The target is a STAS domain-containing protein from Methylocystis.

Target sequence: MKLEIAELDHGVLEILLSGRLDVDGALEIDEDFKNAVAGKRHVVVDLSNVDYLASLGIRTLVLGAKTASNIGGKLVVLAPQRNVEKVLRESNIDTLIPIIRDVAEVDLVFGL

Starting nanobody, numbered sequentially along the chain: QVQLQESGGGLVQAGGSLRLSCAASGRTNILRVMGWFRQAPGKEREFVAAVRFLGSKTYYADSVKGRFTISRDNAKNTVFLQMNSLKPEDTAVYYCAGKIFSVGVPSASAYDYWGKGTQVTVSS

Computed backbone of the complex, before any changes:
Amino acid sequence: MKLEIAELDHGVLEILLSGRLDVDGALEIDEDFKNAVAGKRHVVVDLSNVDYLASLGIRTLVLGAKTASNIGGKLVVLAPQRNVEKVLRESNIDTLIPIIRDVAEVDLVFGL
Amino acid sequence: QVQLQESGGGLVQAGGSLRLSCAASGRTNILRVMGWFRQAPGKEREFVAAVRFLGSKTYYADSVKGRFTISRDNAKNTVFLQMNSLKPEDTAVYYCAGKIFSVGVPSASAYDYWGKGTQVTVSS
Repeated sequence: MKLEIAELDHGVLEILLSGRLDVDGALEIDEDFKNAVAGKRHVVVDLSNVDYLASLGIRTLVLGAKTASNIGGKLVVLAPQRNVEKVLRESNIDTLIPIIRDVAEVDLVFGL
Repeated sequence: QVQLQESGGGLVQAGGSLRLSCAASGRTNILRVMGWFRQAPGKEREFVAAVRFLGSKTYYADSVKGRFTISRDNAKNTVFLQMNSLKPEDTAVYYCAGKIFSVGVPSASAYDYWGKGTQVTVSS
């Protein structure tokens, strides 16, 4: 599991996750993910290169979403693959974390 | 996973215009930046222009600002480079490039996918 971070204009944080977000993958990036989200109001987690999502990875995303929400911000998920999106929706994560399929929708979700 | 195809190169007189196109196919939903690099004989490949999809921000090399315009179509799979007021020093092979992350836009080493290139020749 690889994590890459970009700070973009207008306070947007892009986090690219790549690989398997299984038990080992989630543990590998847990502290880096928490540190990246801390204090960020507009967080995009790009899941387009994540090919597997386990329950520990869901917890990581939920904690990040709550961290952003606690400061009046928002965390969104971008472009999950079909199997990953299915897991998110079956776990009712989509009620807490907006799932965006198209890059063009990201600016709209943040009101930018 | 992604294939890039350039078109629109050719021969043009100085002061003229050309429009380059780059069509992306395959897993295009992973792309976050598309742009253009060029390489003249005996020189290193140099950044020309790019569009970052998140926020729709455009980037230009100083040597082309005001003369070249990069744009992306509404379908999001094709990028255009409008080249106006062409000079002999714009003569090069122009490469379309794409990357999966928004950082390192002018750095060629940060790009994940490359086209085969299209020749642009500007005669005096």

All structures and changes in binding described here are predictions, not measurements.

With binder Arg52 to Ser, Leu54 to Val and Ile100 to Met, predicted binding suffers greatly. In the starting design, Arg52 in CDR2 forms a salt bridge with target Asp9, Leu54 lies against target Leu8, Glu14, Val103 and Val106, and Ile100 in CDR3 meets target Leu16. The variant cannot be placed reliably. Serine cannot supply the charge and valine has less reach, so either may contribute.

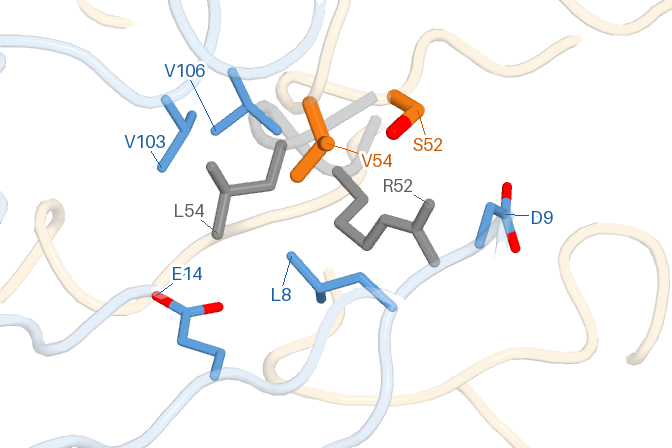
Leu54 to Val and Arg52 to Ser near target Leu8, Asp9 and Glu14, with old side chains gray, new ones orange and target residues blue. Throughout, dashed lines are the polar contacts of just the one model drawn; the text follows the consensus of the predictions, so the two can differ.

Carrying binder Leu54 to Met, Val103 to Pro and Gly104 to Asp, the modelled complex appears far more stable than the starting one. Met54 keeps the leucine's contacts except target Val106, and binder Arg32 loses touch with target Val103. Pro103 meets target Ala6 as the valine did, while Asp104 has no steady partner. These contacts do not explain the gain, although proline and the loss of glycine may stiffen CDR3. All three substitutions are carried forward.

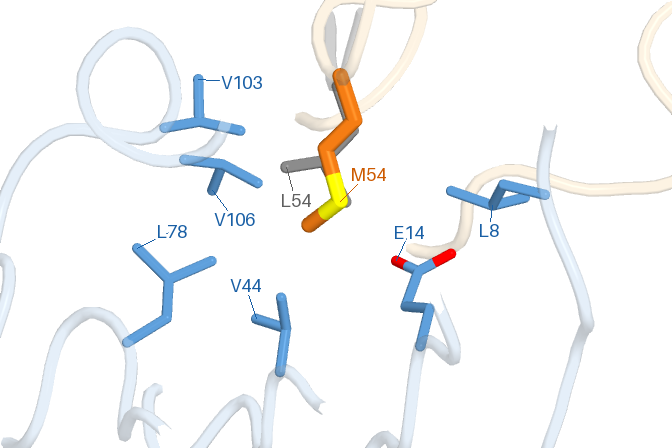
Leu54 to Met among target Leu8, Glu14, Val103 and Val106.

The variant with Arg32 to Lys, Phe53 to Leu and Met54 to Ile is expected to lose much affinity relative to the best design so far. Arg32 in CDR1 pairs with target Asp46 and rests against target Leu78, while Phe53 covers target Val103. No dependable pose emerges. The substitutions preserve charge or hydrophobicity, which suggests that shape also matters.

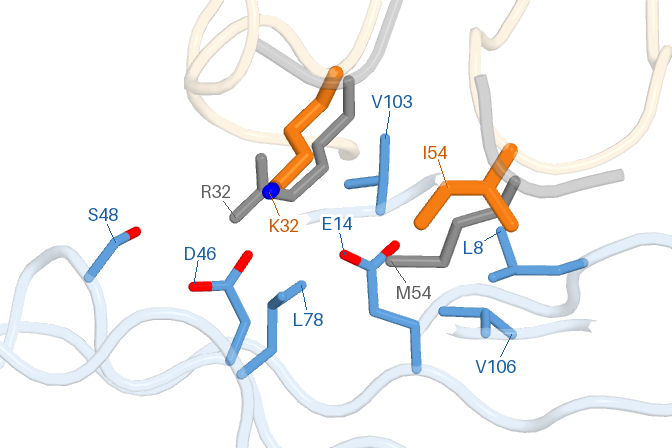
Met54 to Ile and Arg32 to Lys near target Leu8, Asp46, Leu78 and Val103.

It would seem that Asn29 to Asp, Ile30 to Val and Phe53 to Tyr leave predicted affinity much lower. The two CDR1 residues only graze target Ala79 and Ser48, respectively, and the variant's position is uncertain. Adding a hydroxyl near target Val103, or a negative charge near an acidic surface, could be unfavorable.

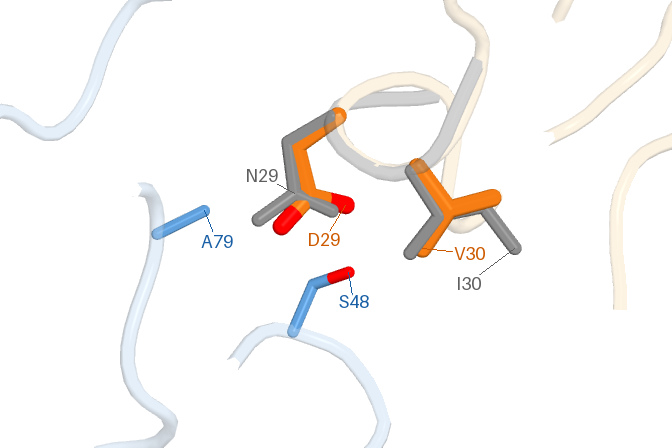
Asn29 to Asp and Ile30 to Val near target Ser48 and Ala79, overlaid on the earlier pose.

Under Met54 to Phe, Ile100 to Leu and Phe101 to Ile, computed binding is much worse. Phe101 in CDR3 spreads across target Glu4, Ile5, Ala6, Glu14 and Leu16, all in strands. The new contacts cannot be assigned, but isoleucine probably covers this surface less well than a flat ring, and a ring at position 54 may crowd its site.

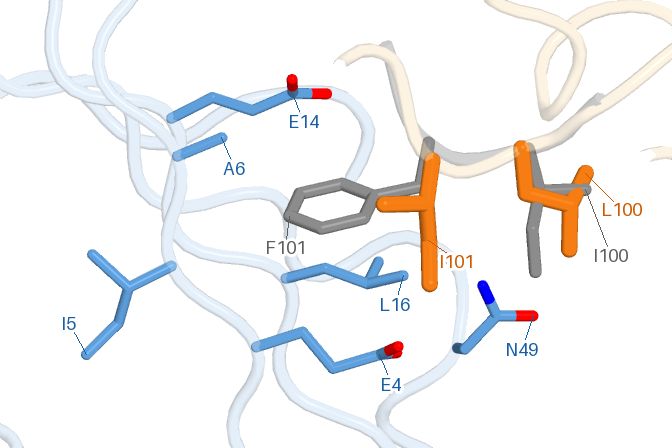
Phe101 to Ile and Ile100 to Leu by target Glu4, Ala6, Glu14 and Leu16, overlaid on the earlier pose.

The next design combines Met54 to Leu, Pro106 to Ser and Ser109 to Glu, and is predicted to bind more tightly than the best design so far. The restored Leu54 regains target Val106 while keeping Leu8, Glu14 and Val103, plausibly filling this largely hydrophobic site better. Binder positions 106 and 109 in CDR3 make no steady contact before or after, though they may act indirectly. All three substitutions are carried forward.

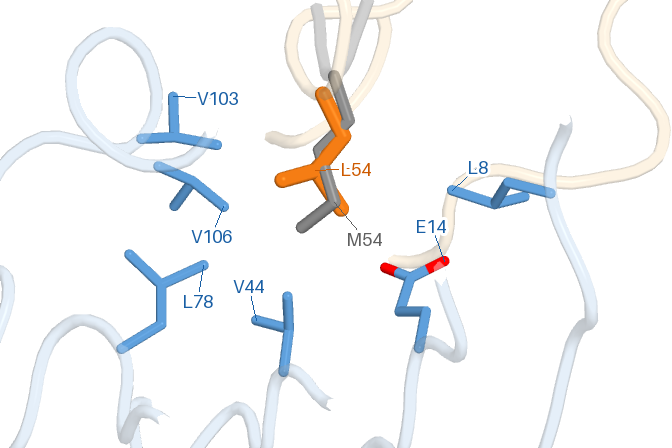
Met54 to Leu among target Leu8, Glu14, Val103 and Val106.

With Ile30 to Met, Arg32 to Asn and Ile100 to Met, predicted binding falls sharply. Ile30 only brushes target Ser48 and Asn49, whereas Arg32 provides the salt bridge to target Asp46. The variant has no reliable pose. A short, neutral asparagine cannot replace that bridge, a likely part of the loss.

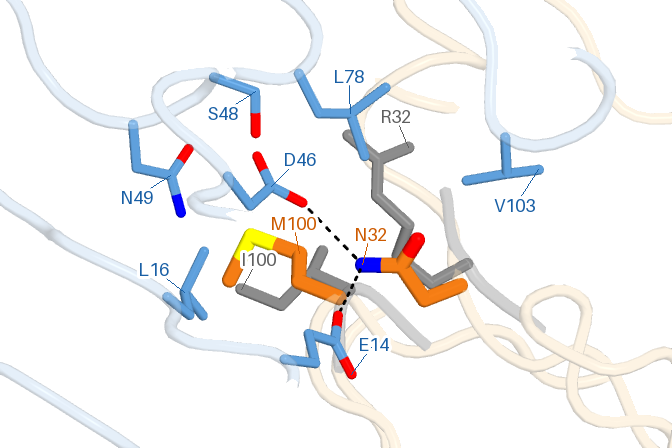
Arg32 to Asn and Ile100 to Met near target Leu16, Asp46 and Leu78.

Carrying binder Phe53 to Trp, Gly55 to Phe and Pro103 to Ser, the modelled complex appears far less stable than the best design so far. Trp53 still meets target Val103, which binder Arg32 now also reaches. Gly55 only skimmed target Asp107, while Phe55 contacts target Leu8, Asp9, His10, Val12, Asp107 and Leu112. However, Ser103 scarcely reaches target Ala6, and binder Ser102 loses its contact with target Leu8 and its backbone hydrogen bond to target Glu14. The added CDR2 surface may not compensate for a less well seated CDR3.

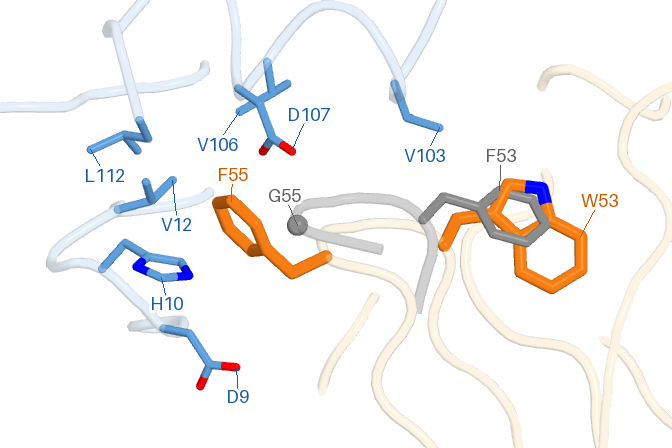
Gly55 to Phe and Phe53 to Trp near target Asp9, His10, Val103 and Asp107.

The variant with Asn29 to Arg, Phe101 to Val and Ser102 to Ile is expected to lose much of its affinity. Ser102 hydrogen-bonds to target Glu14 through both side chain and backbone. No clear binding mode remains. Isoleucine lacks the hydroxyl and valine is much smaller than the Phe101 ring, so both could loosen CDR3.

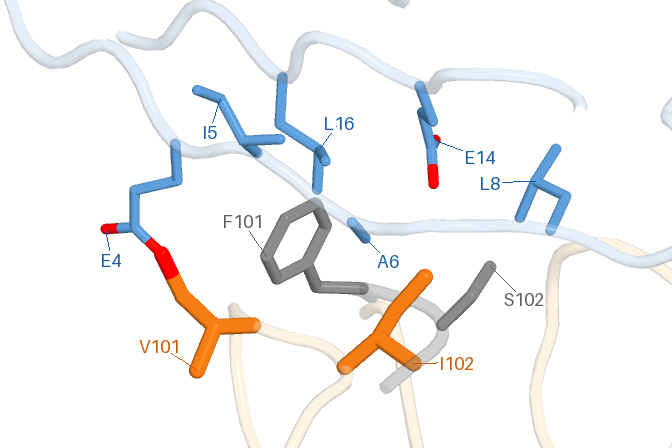
Phe101 to Val and Ser102 to Ile near target Ala6, Leu8, Glu14 and Leu16.

Binder Arg32 to Tyr, Arg52 to Asn and Pro103 to Arg would seem to leave computed affinity far lower. The arginines being replaced pair with target Asp46 and Asp9, and the proline sits against target Ala6. The variant cannot be positioned with confidence. Both salt bridges become impossible, and a new arginine elsewhere apparently does not compensate.

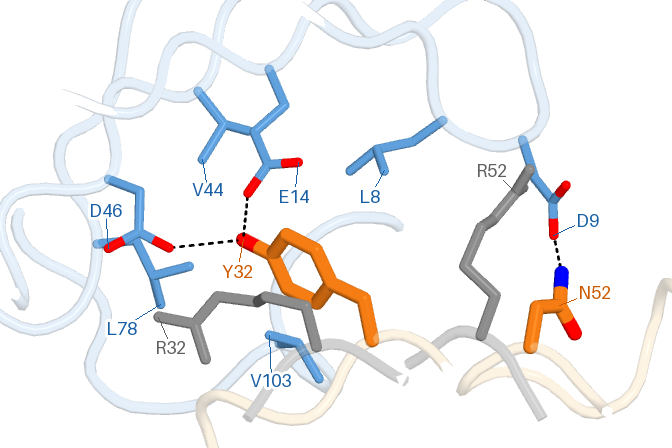
Arg32 to Tyr and Arg52 to Asn near target Leu8, Asp9, Asp46 and Leu78.

Under Arg52 to Lys, Phe101 to Leu and Ser102 to Met, predicted binding is far worse. The new contacts are unresolved. Lysine keeps a charge for target Asp9 but lacks arginine's flat guanidinium group, while CDR3 gives up both the ring and the hydroxyl that meet target Glu14. Any of these could matter.

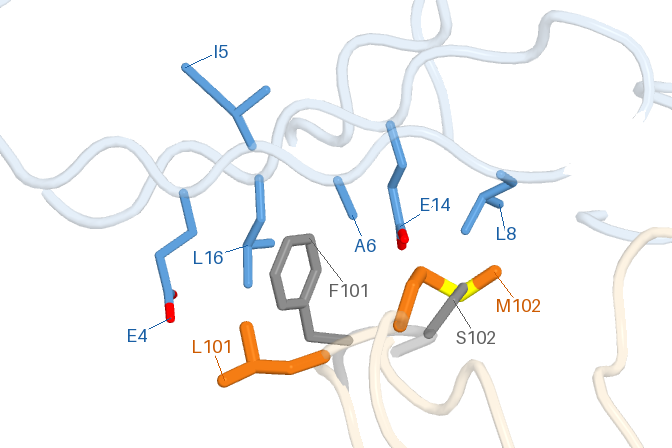
Phe101 to Leu and Ser102 to Met by target Ala6, Leu8, Glu14 and Leu16, overlaid on the earlier pose.

The next design has binder Arg32 to Asn, Arg52 to Phe and Pro103 to Ile, and is modelled as a much looser binder than the best design so far. Its placement is uncertain. Phenylalanine could in principle keep Arg52's contact with target Leu8, but neither it nor asparagine can form a salt bridge, which may explain the loss.

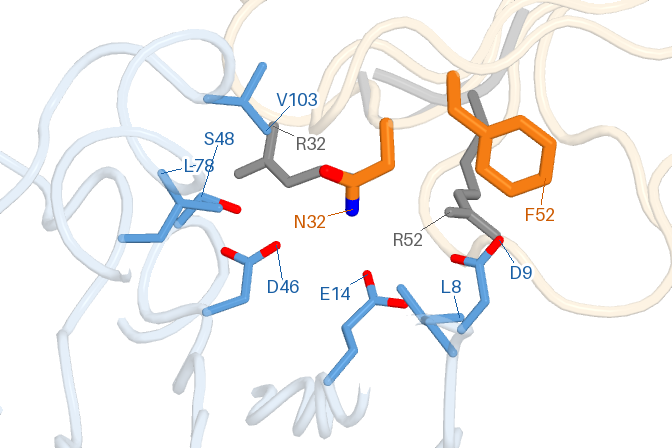
Arg32 to Asn and Arg52 to Phe near target Leu8, Asp9 and Asp46, overlaid on the earlier pose.

With Arg32 to Trp, Phe53 to Tyr and Ile100 to Thr, computed binding suffers heavily. No trustworthy pose is found. Tryptophan offers no charge to target Asp46, and the other substitutions put hydroxyls where nonpolar side chains met target Val103 and Leu16, probably a poorer match.

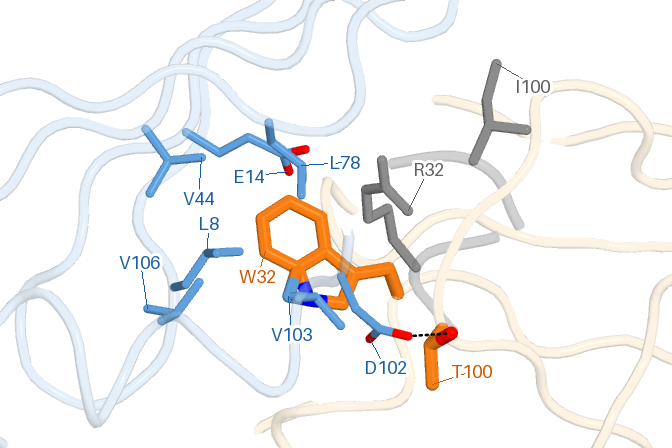
Arg32 to Trp and Ile100 to Thr, with target Glu14, Leu78 and Val103.

Carrying Phe53 to Leu, Phe101 to Leu and Ala108 to Pro, the predicted complex appears much less stable. The phenylalanines cover target Val103 and the strands around target Ala6, while binder Ala108 has no steady partner. The variant's pose is undetermined. Leucine may be too small to replace the rings, though proline could also distort CDR3.

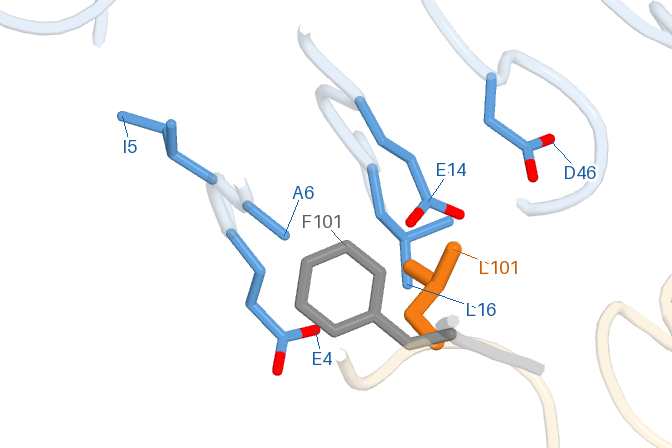
Phe101 to Leu by target Glu4, Ala6, Glu14 and Leu16, overlaid on the earlier pose.

The variant with Ile100 to Gly, Asp104 to Asn and Asp112 to Ser is expected to lose a great deal of affinity. Gly100 gives up the isoleucine's contact with target Leu16, and binder positions 104 and 112 have no steady contact before or after. The missing hydrophobic side chain and a more flexible CDR3 are plausible causes.

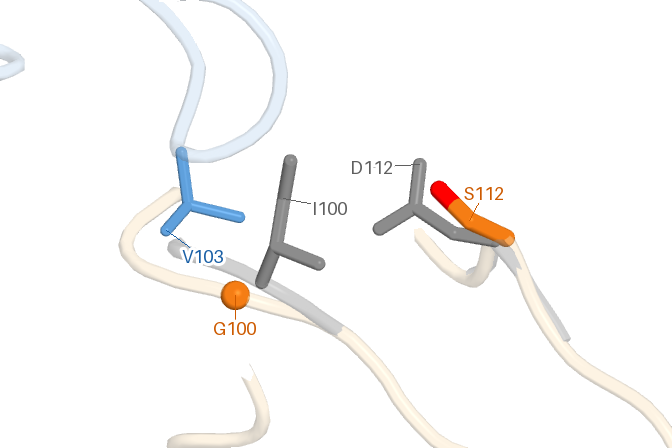
Ile100 to Gly and Asp112 to Ser with target Val103, the earlier binder overlaid on the new pose.

It would seem that Arg27 to Ser, Ile30 to Asn and Lys57 to His leave predicted affinity much lower. Arg27 in CDR1 hydrogen-bonds to the backbone of target Ser48, and Lys57 in CDR2 joins Arg52 in pairing with target Asp9. The variant is not reliably placed. Serine is probably too short for the first role, and histidine too weakly charged for the second.

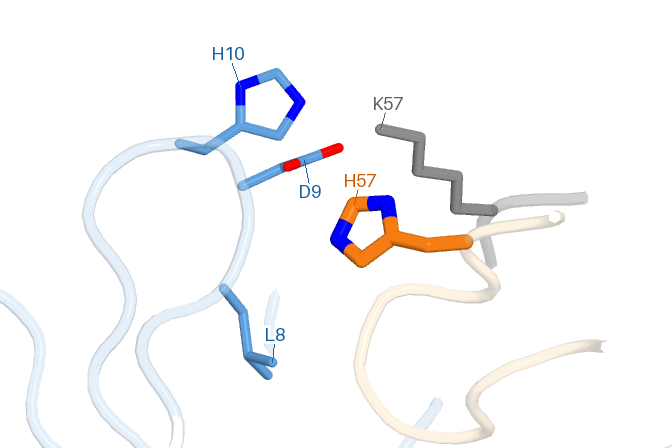
Lys57 to His beside target Leu8, Asp9 and His10.

Under Arg32 to Lys, Arg52 to Lys and Phe101 to Trp, modelled binding is far worse. No convincing pose results, although the charges facing target Asp46 and Asp9 and the aromatic character at position 101 are all preserved. The fit may depend on arginine's geometry, the size of the ring, or both.

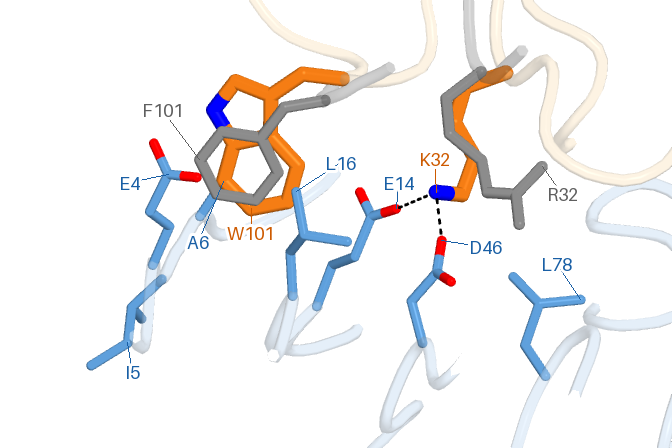
Phe101 to Trp and Arg32 to Lys near target Ala6, Glu14, Leu16 and Asp46.

The next design combines Asn29 to Ile, Arg52 to Ile and Phe101 to Ala, and is predicted to bind far more loosely than the best design so far. Its contacts cannot be established. Asn29 is peripheral, so the likelier causes are the lost charge opposite target Asp9 and the removal of the Phe101 ring.

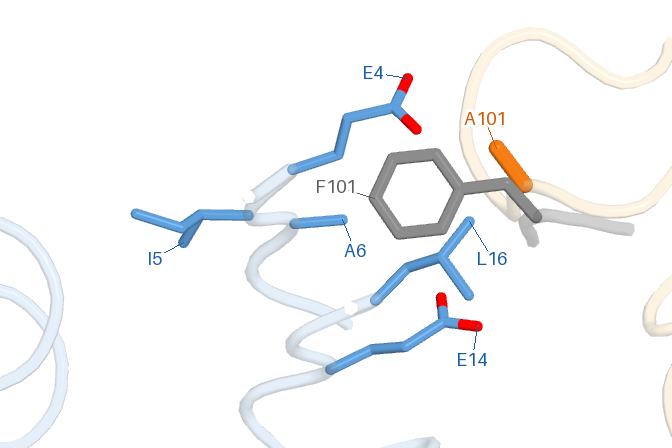
Phe101 to Ala by target Glu4, Ala6, Glu14 and Leu16, overlaid on the earlier pose.

With Arg32 to Leu, Phe53 to Asp and Phe101 to Leu, predicted binding drops steeply. The variant has no well-defined pose. Leu32 cannot pair with target Asp46, Asp53 puts a charge where a ring met hydrophobic target Val103, and Leu101 offers less surface to the strands. Each may contribute.

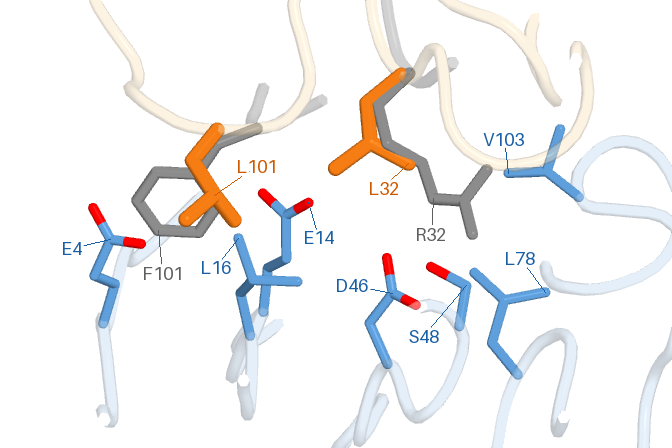
Phe101 to Leu and Arg32 to Leu near target Glu14, Leu16, Asp46 and Leu78, overlaid on the earlier pose.

The best design overall differs from the start by binder Val103 to Pro, Gly104 to Asp, Pro106 to Ser and Ser109 to Glu, all in CDR3, with position 54 back at leucine. It is predicted to bind far better than the start, and its interface is modelled with confidence.

Final sequence: QVQLQESGGGLVQAGGSLRLSCAASGRTNILRVMGWFRQAPGKEREFVAAVRFLGSKTYYADSVKGRFTISRDNAKNTVFLQMNSLKPEDTAVYYCAGKIFSPDVSSAEAYDYWGKGTQVTVSS

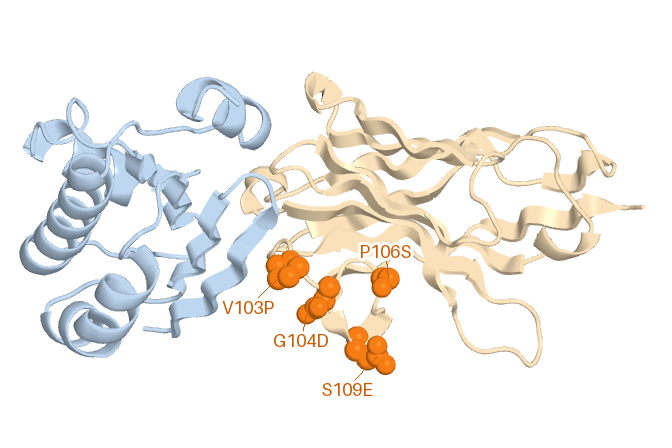
The final complex, with the target pale blue, the binder pale orange and side chains that differ from the start as orange spheres.

The predictions favor a binder that pairs positive charges with the target's aspartates and fits closely against the nonpolar surface nearby. Arg32 serves target Asp46, Arg52 and Lys57 serve target Asp9, and Arg27 reaches the backbone of target Ser48. Phe53 and Leu54 cover the helix at target Val103, with the leucine extending to target Val106 and Leu8. In CDR3, the target's strands are best matched by hydrophobic Ile100 against Leu16, a Phe101 ring across Glu4 to Ala6, a small hydrogen-bonding Ser102 at Glu14, and Pro103 against Ala6.

The predictions disfavor removing those charges, resizing the rings or adding bulk at binder position 55, and even designs built from conservative substitutions at the interface fare poorly. Because substitutions always come in groups, each individual preference remains an inference. The predicted gains come with the charged and aromatic contacts left intact and with changes in CDR3, mostly at positions that make no steady contact with the target.